# Fitting a minibinder to a HigA antidote protein

How do you grip a surface where acidic side chains crowd up against greasy ones? A binder has to cover the hydrophobic patches while leaving each nearby charge either a partner or access to water. That is the problem posed by this mostly helical site on a HigA-family addiction module antidote protein from Paracoccaceae.

Target sequence: MLQTLNSPTITEALDPVHPGEVLAEEFLAPKGLSAAALARHIGVPANRVSEIVAGRRAITGDTALRLAAAFGTSAEFWMGLQMRWELAVAARRGVGEVGPL

Starting minibinder, 65 residues: MAWRRIEIPRADYDEIAARGMFAIVTDPNGTRYEVVGVDEVRDLAYLQDIDTGERVVARAKADDR

Predicted structure:
């Protein structure tokens, strides 16, 4: 049985997962598909996909919809990965002391 | 980095999907994972071991109820 802690415990994990890593390793690599080929297929500039794969570019809603169509995922899958990444990075950096209003 | 693949019971997958990202789940061996993503179309849960960073993708068993 799994035990779930509903705490928003975003740990300072050694290596938070960027959505581009998932795209490259779980979607592109199994199909033998390059970033450039994917970019052509989904109708975006070639560097958009390559920069996402490299971890330098965020997945936007537009890109998430295109990836969902191409790979048969939900768009929410991609946006969720991006959201978690952004929160993990911001939490590691810290935002100082912000109390409740 | 490569994702280790495992299969899990449907009920365990459903619990992970219901909790969503940021949830901490523990396997029977005591290993703790954070849910980093859930693909509800393919019934895949993307997990990261919070102690080692290991990437694991858990597939719900395909058996349909």
């Amino acid at each position: 049985m799994l035990q779930t802690l509903n705490s928003p415990t975003i740990t300072e994990a050694l290596d938070p997962v960027h959505p581009g890593e998932v795209l490259a390793e779980e979607f592109l690599a199994p199909k033998g598909l390059s970033a450039a080929a994917l970019a052509r297929h989904i109708g975006v500039p070639a560097n958009r996909v390559s920069e996402i794969v490299a971890g330098r570019r965020a997945i936007t809603g537009d890109t998430a919809l295109r990836l969902a169509a191409a790979f048969g995922t939900s768009a929410e899958f991609w946006m969720g990965l991006q959201m978690r990444w952004e929160l993990a990075v911001a939490a590691r950096r810290g935002v100082g002391e912000v109390g409740p209003l | 980095m490569a994702w280790r693949r495992i299969e899990i019971p449907r009920a365990d997958y459903d619990e992970i999907a219901a909790r969503g990202m940021f949830a901490i789940v523990t396997d029977p061996n005591g290993t703790r994972y954070e849910v980093v993503g859930v693909d509800e179309v393919r019934d895949l849960a993307y997990l990261q071991d919070i102690d080692t960073g290991e990437r694991v993708v858990a597939r719900a068993k395909a058996d349909d109820r």

All structures and binding changes here are computed predictions, with nothing measured at the bench. At each step, a script makes two swaps in the working design, the best binder so far, and they carry forward only if the modelled interface improves.

## The binder's N-terminus and the acidic patch

Step 1 tries W3N and V41N, and the modelled interface deteriorates sharply. Both positions lie in binder loops. W3 had covered the target's V17, V22, E25 and E26 and hydrogen-bonded to E25, while binder V41 rested against target T73. The variant cannot be placed reliably on the target. Lost nonpolar surface is a plausible cause, though neither swap can be singled out.

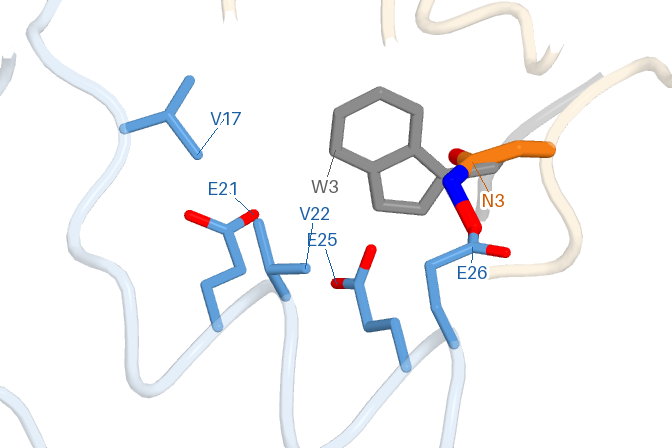
W3N beside target V17, E21, V22, E25 and E26, with the old side chain gray, the new one orange and target residues blue. Each close-up shows one of several predicted models, with close polar atoms joined by dashes; the text counts only contacts that most of the models share.

Step 2 brings M1H and D14E, and the modelled interaction gets stronger. Binder H1 keeps methionine's backbone hydrogen bond to target E25 and adds hydrogen bonds to target D15 and E21, natural partners for an imidazole. In the binder's helix, position 14 has no lasting contact either way, though neighboring E15 now meets target T4. Both swaps stay.

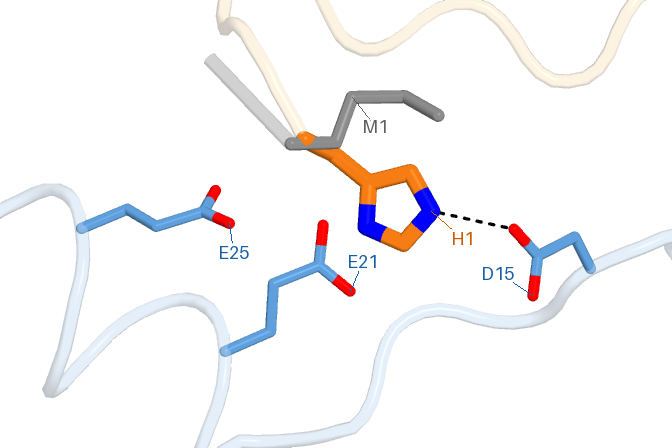
M1H with target D15, E21 and E25.

## The binder's sheet and the target's helices

In step 3, R19Y with Y46F is computed to be unfavorable. In the binder's helix, Y19 still touches target T4 but lacks arginine's hydrogen bond to target N6. On the fourth strand, binder F46 retains tyrosine's contacts with target V22, E26 and F77. Hydrogen bonds from binder H1 to target E21 and binder W3 to target E25 also vanish, suggesting a mainly polar loss.

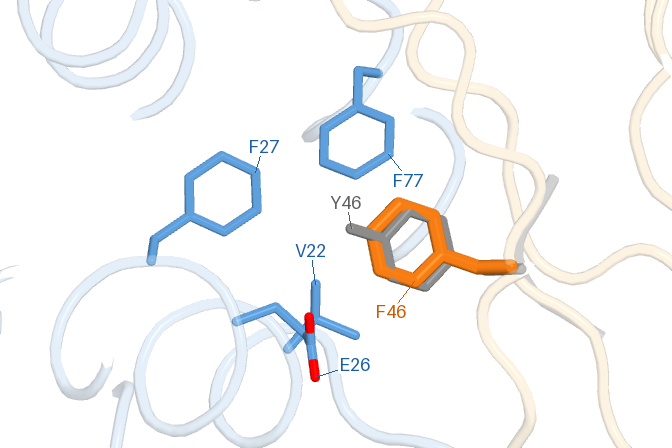
Y46F among target V22, E26, F27 and F77.

Step 4 pairs Y46V with R55H, and the modelled interaction gets much weaker. Binder R55, on the fifth strand, had formed salt bridges with target D15 and E21 and leaned on V17. Histidine is shorter and usually neutral, and valine cannot span what the binder's Y46 ring covered. Either could matter, but the model finds no dependable arrangement to inspect.

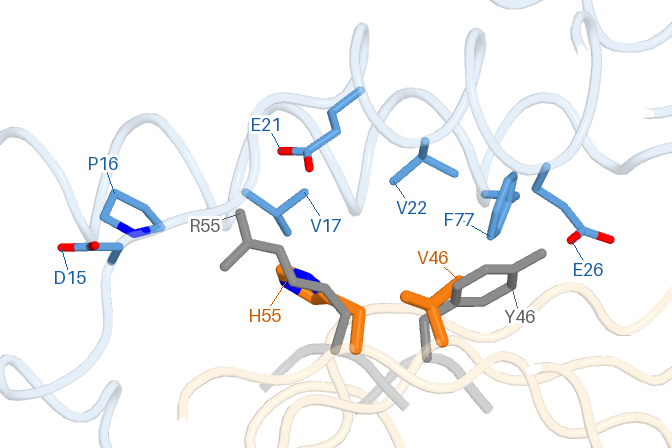
R55H and Y46V with target D15, P16, V17, E21, V22, E26 and F77.

With R5H and G37S in step 5, the modelled interface improves. On the binder's first strand, H5 trades a salt bridge to target E26 for a hydrogen bond. On the third, where glycine only grazed target L81, serine sits against target F77 and L81 and hydrogen-bonds to the F77 backbone. Nearby binder D39 gains a bond to the target's S74 backbone. Serine may be filling a small gap, and both swaps join the working design.

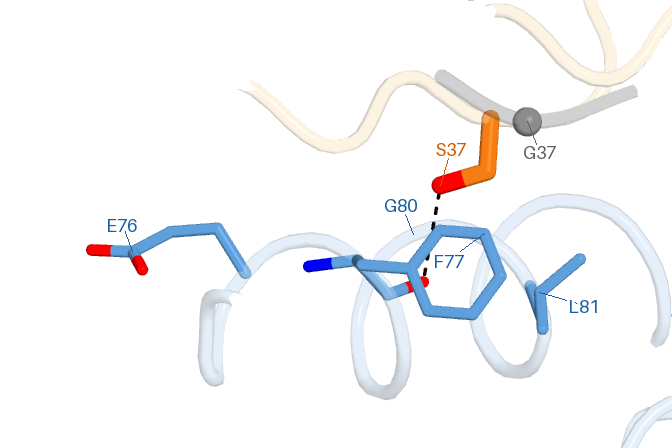
G37S beside target E76, F77, G80 and L81.

Step 6, V36T plus Q48E, is computed to be strongly unfavorable. Binder V36 had lain against target R84, which threonine only brushes. On the next strand, binder Q48 had hydrogen-bonded to the backbone of target D15, and glutamate loses that bond. It lacks the amide's donor group and brings negative charge toward an acidic patch, a likely mismatch.

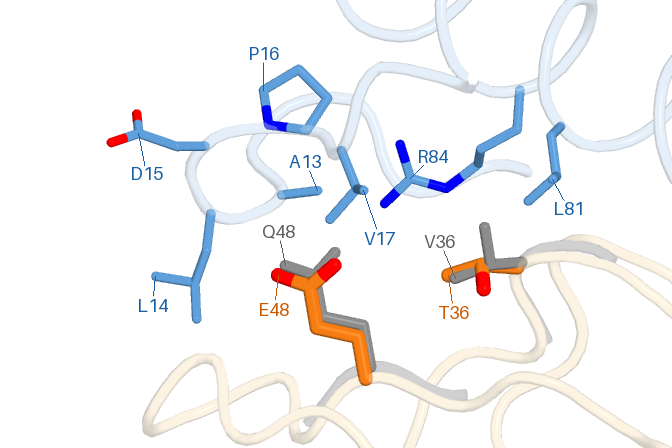
Q48E and V36T near target A13 through V17, L81 and R84.

After H1V and R42K in step 7, the modelled interaction gets weaker. Binder V1 keeps the backbone bond to target E25, but its hydrocarbon side chain cannot hydrogen-bond to target D15 or E21. In a binder loop, K42 exchanges arginine's contacts with target F27 and T73 for contact with G72 and a bond to the F71 backbone. The new contacts apparently do not repay the losses.

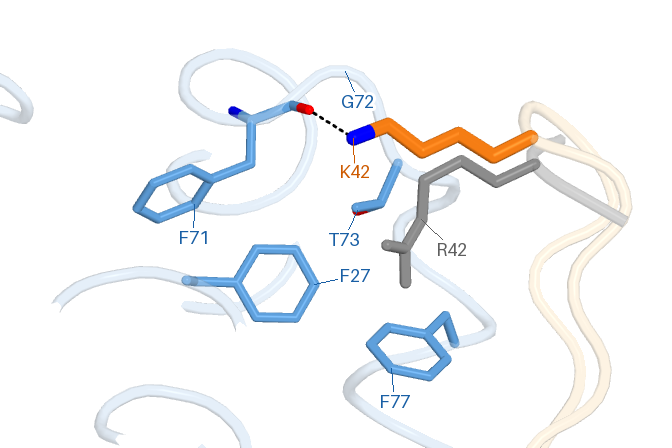
R42K with target F27, F71, G72, T73 and F77.

Step 8 introduces V36F and I50M, and the modelled interface deteriorates badly. Binder F36 reaches target V17 as well as R84, while M50, at a previously unengaged loop position, skims target T11 and L14. Binder H1 loses its bond to target D15, and binder Y46 its bond to target E26. The bulky ring may shift how the sheet sits.

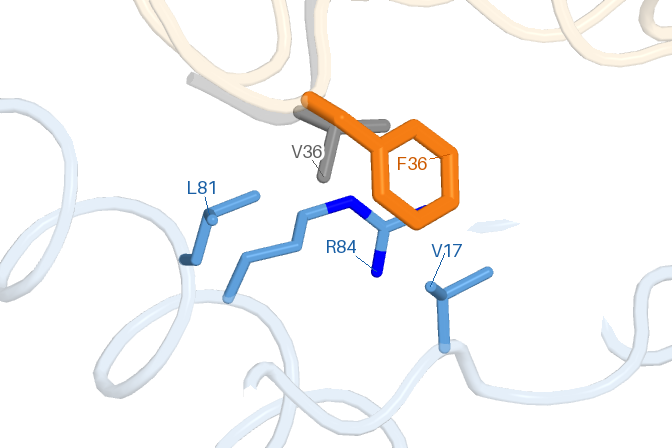
V36F beside target V17, L81 and R84.

R32K and R55W, in step 9, make the modelled interaction far weaker. Binder position 32, on the third strand, goes from no steady contact to a glancing one with target L5. Binder W55 lies over target V17 and E21 but cannot replace arginine's salt bridges to D15 and E21. Together with step 4, this suggests that position 55 needs its positive charge.

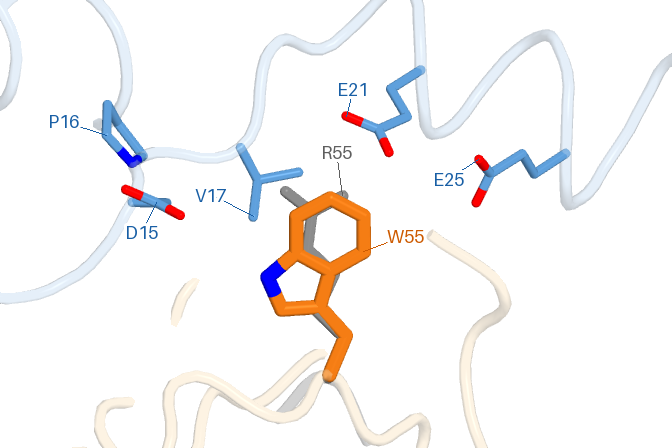
R55W with target D15, P16, V17, E21 and E25.

## The target's N-terminal tail

Step 10 tests E15M and L47R, leaving the modelled interface about the same. In the binder's helix, methionine gives up glutamate's hydrogen bond to target T4 for a nonpolar contact with target L2, perhaps an even trade. Binder position 47, on the fourth strand, has no lasting contact before or after. Neither swap is kept.

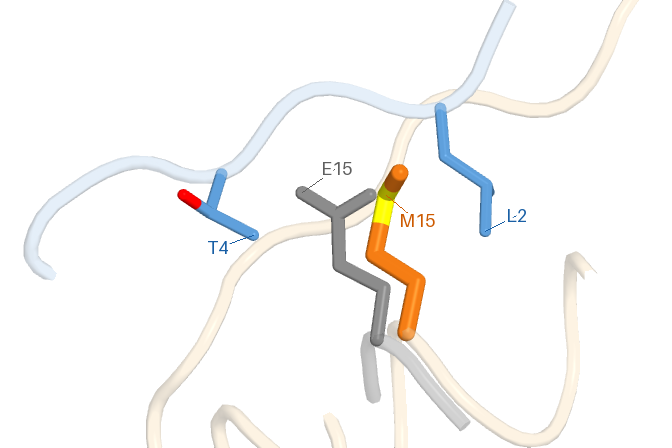
E15M near target L2 and T4.

In step 11, F22L with T26E is computed to be favorable, and both are kept. They sit on the binder's second strand. Phenylalanine had touched target I10, M83 and L87, whereas leucine retains only L87. Binder E26 preserves a backbone pairing with target Q3 and, along with binder R32, gains contact with target L5. These mixed changes do not clearly explain the gain.

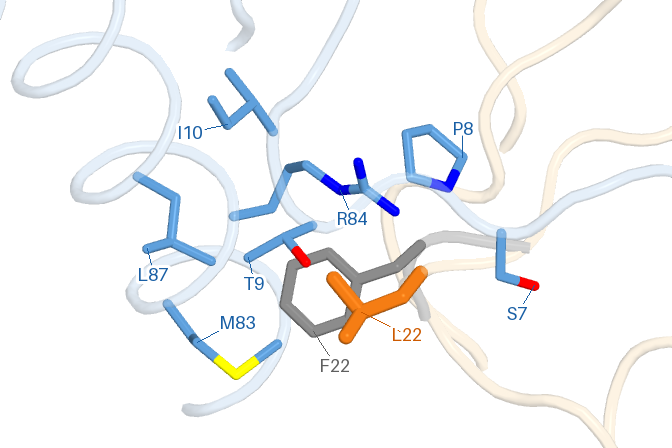
F22L with target S7 through I10, M83, R84 and L87.

## Around the target's F77

Step 12 makes V41K and R42Q, and the modelled interaction holds level. In this binder loop, K41 meets target T73 and S74 just as valine did. Binder Q42 replaces contacts with target F27 and T73 with hydrogen bonds to the F71 and G72 backbone. The loop seems to accept varied chemistry, but the working design stays as it is.

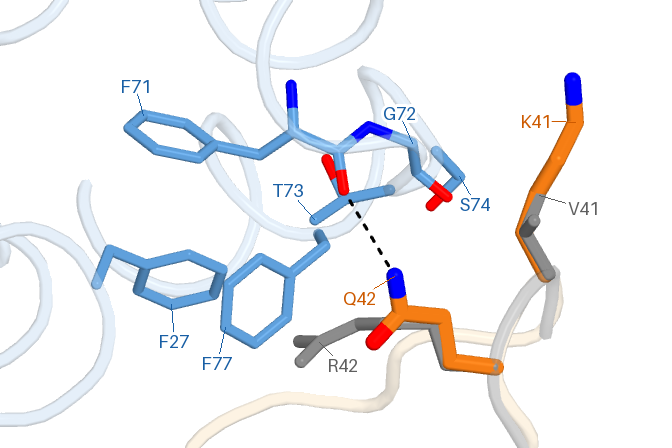
R42Q and V41K beside target F27, F71 through S74, and F77.

The modelled interface, given D12K and Y46F in step 13, deteriorates. In the binder's helix, K12 loses aspartate's hydrogen bond to the target's L2 backbone. Binder F46 keeps the ring contacts but has no hydroxyl to offer target E26. Both steps containing Y46F fare worse, which points toward tyrosine, although neither tests that swap alone.

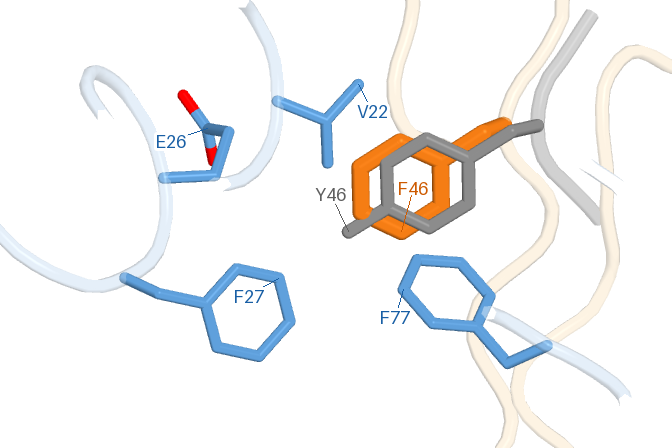
Y46F against target V22, E26, F27 and F77.

Step 14 combines V36Y and D39T, and the result is computed to be highly unfavorable. Where valine made only light contact, binder Y36 presses against target V17, L81 and R84 and bonds to the V17 backbone. Further along the strand, binder T39 keeps target F77 but loses aspartate's contact with T73 and its hydrogen bonds to S74. As in step 8, a ring at position 36 gains contacts while others slip away.

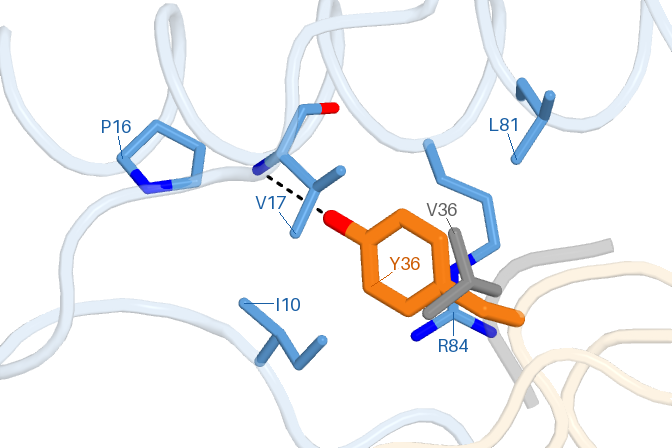
V36Y among target I10, P16, V17, L81 and R84.

## From the target's tail to its R84 helix

Step 15 tries I24N and R42V, with little net change in the modelled interface. On the binder's second strand, N24 loses touch with target P8 but keeps the backbone pairing with L5, a bond that needs no particular side chain. Binder V42 gives up target F27 and T73 and only skirts G72. The bond from binder Y46 to target E26 disappears, as it does in step 12, so it seems dispensable in some settings. Neither swap carries forward.

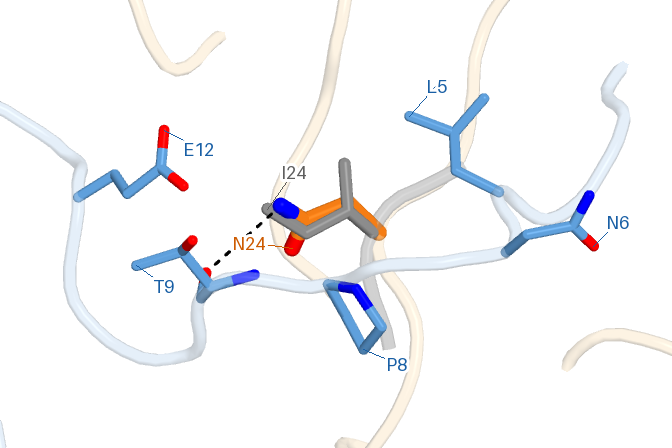
N24 replacing isoleucine (I24N) near target L5, N6, P8, T9 and E12.

R19A and M21L leave the modelled interaction essentially unchanged in step 16. Alanine in the binder's helix still touches target T4, and leucine in the following loop covers target G80 and M83 as methionine did. Similar contacts fit the similar result, and the pair is set aside.

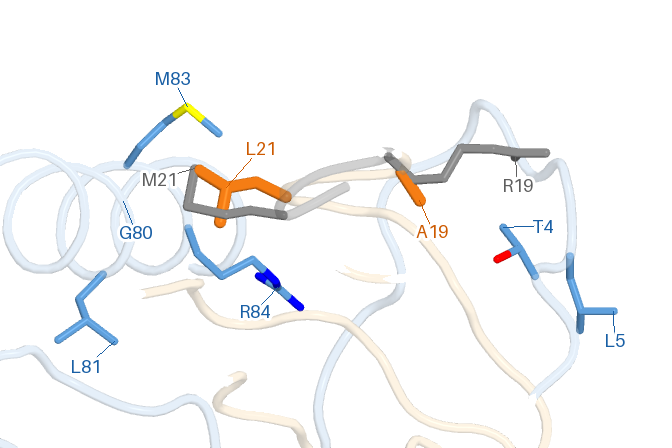
M21L and R19A with target T4, L5, G80, L81, M83 and R84.

Step 17 makes M21V and I50V, and the modelled interface improves. Binder V21 keeps target G80 and M83 and adds R84, while binder position 50 shifts its faint contact from target L14 to A13. Target R84 also gains contact with binder V36 and a hydrogen bond with binder Q48. The smaller side chains may let the binder settle around this arginine, and both are kept.

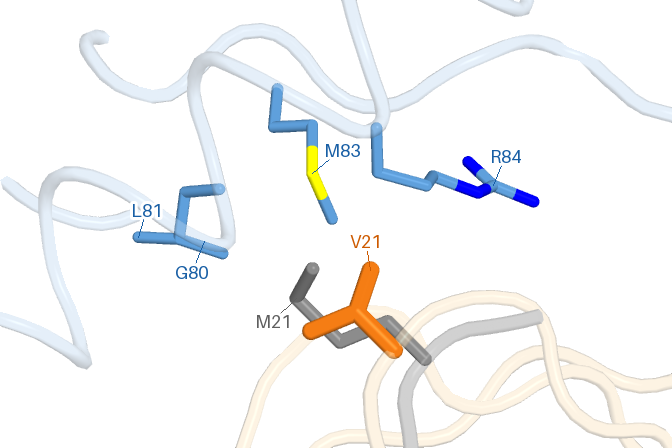
M21V beside target G80, L81, M83 and R84.

With S37K and D39Q in step 18, the modelled interaction gets far weaker. Binder S37 and D39 had both rested against target F77, bonding to the backbone of target F77 and S74 respectively. No trustworthy placement emerges for the variant. Longer side chains may not fit where the third strand runs so close to the target's main chain.

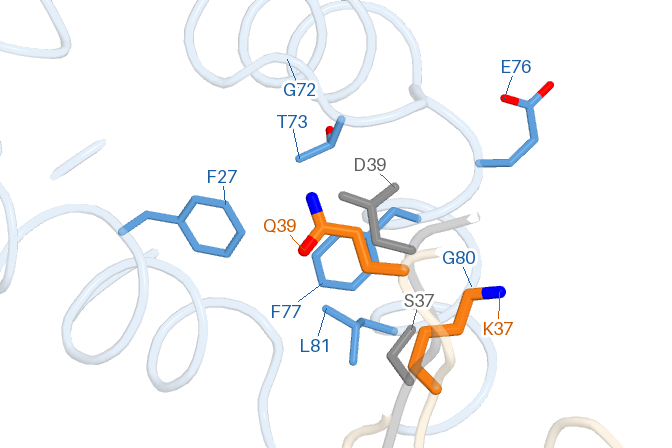
S37K and D39Q with target F27, G72, T73, E76, F77, G80 and L81.

## The whole interface

The best design is the one from step 17, carrying M1H, R5H, D14E, M21V, F22L, T26E, G37S and I50V. Its modelled interface is far better than that of the starting design and is predicted with confidence.

Final sequence: HAWRHIEIPRADYEEIAARGVLAIVEDPNGTRYEVVSVDEVRDLAYLQDVDTGERVVARAKADDR

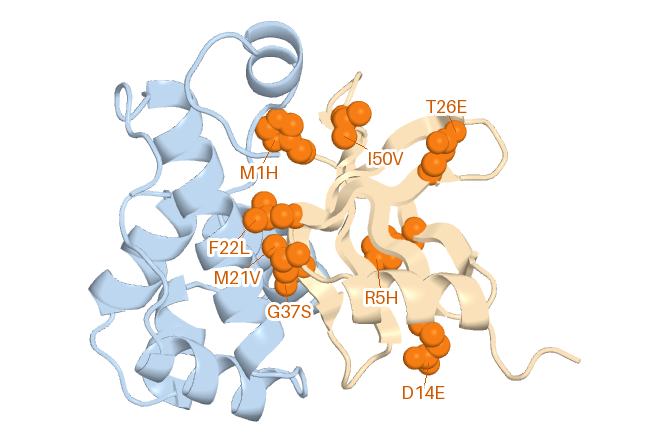
The final complex, with the target pale blue, the binder pale orange and side chains that differ from the start as orange spheres.

Because the swaps come in pairs, preferences at single positions are inferences. At the target's acidic patch of D15, E21, E25 and E26, the predictions favor hydrogen-bond donors and a well-placed positive charge: binder H1, H5, Q48 and R55. Aromatic residues that can also donate a hydrogen bond, binder W3 and Y46, suit the border with the target's nonpolar V17, V22 and F77.

Along the target's helix from F77 to R84, the predictions favor compact side chains. Binder V21, L22 and V36 surround target R84, and binder E34 pairs with its charge. Short, polar binder S37 and D39 reach the target's backbone. Binder position 42 appears more forgiving.

The predictions argue against aromatic bulk at binder position 36, longer side chains at 37 and 39, an acid at 48, and giving up W3, Y46 or the charge at 55.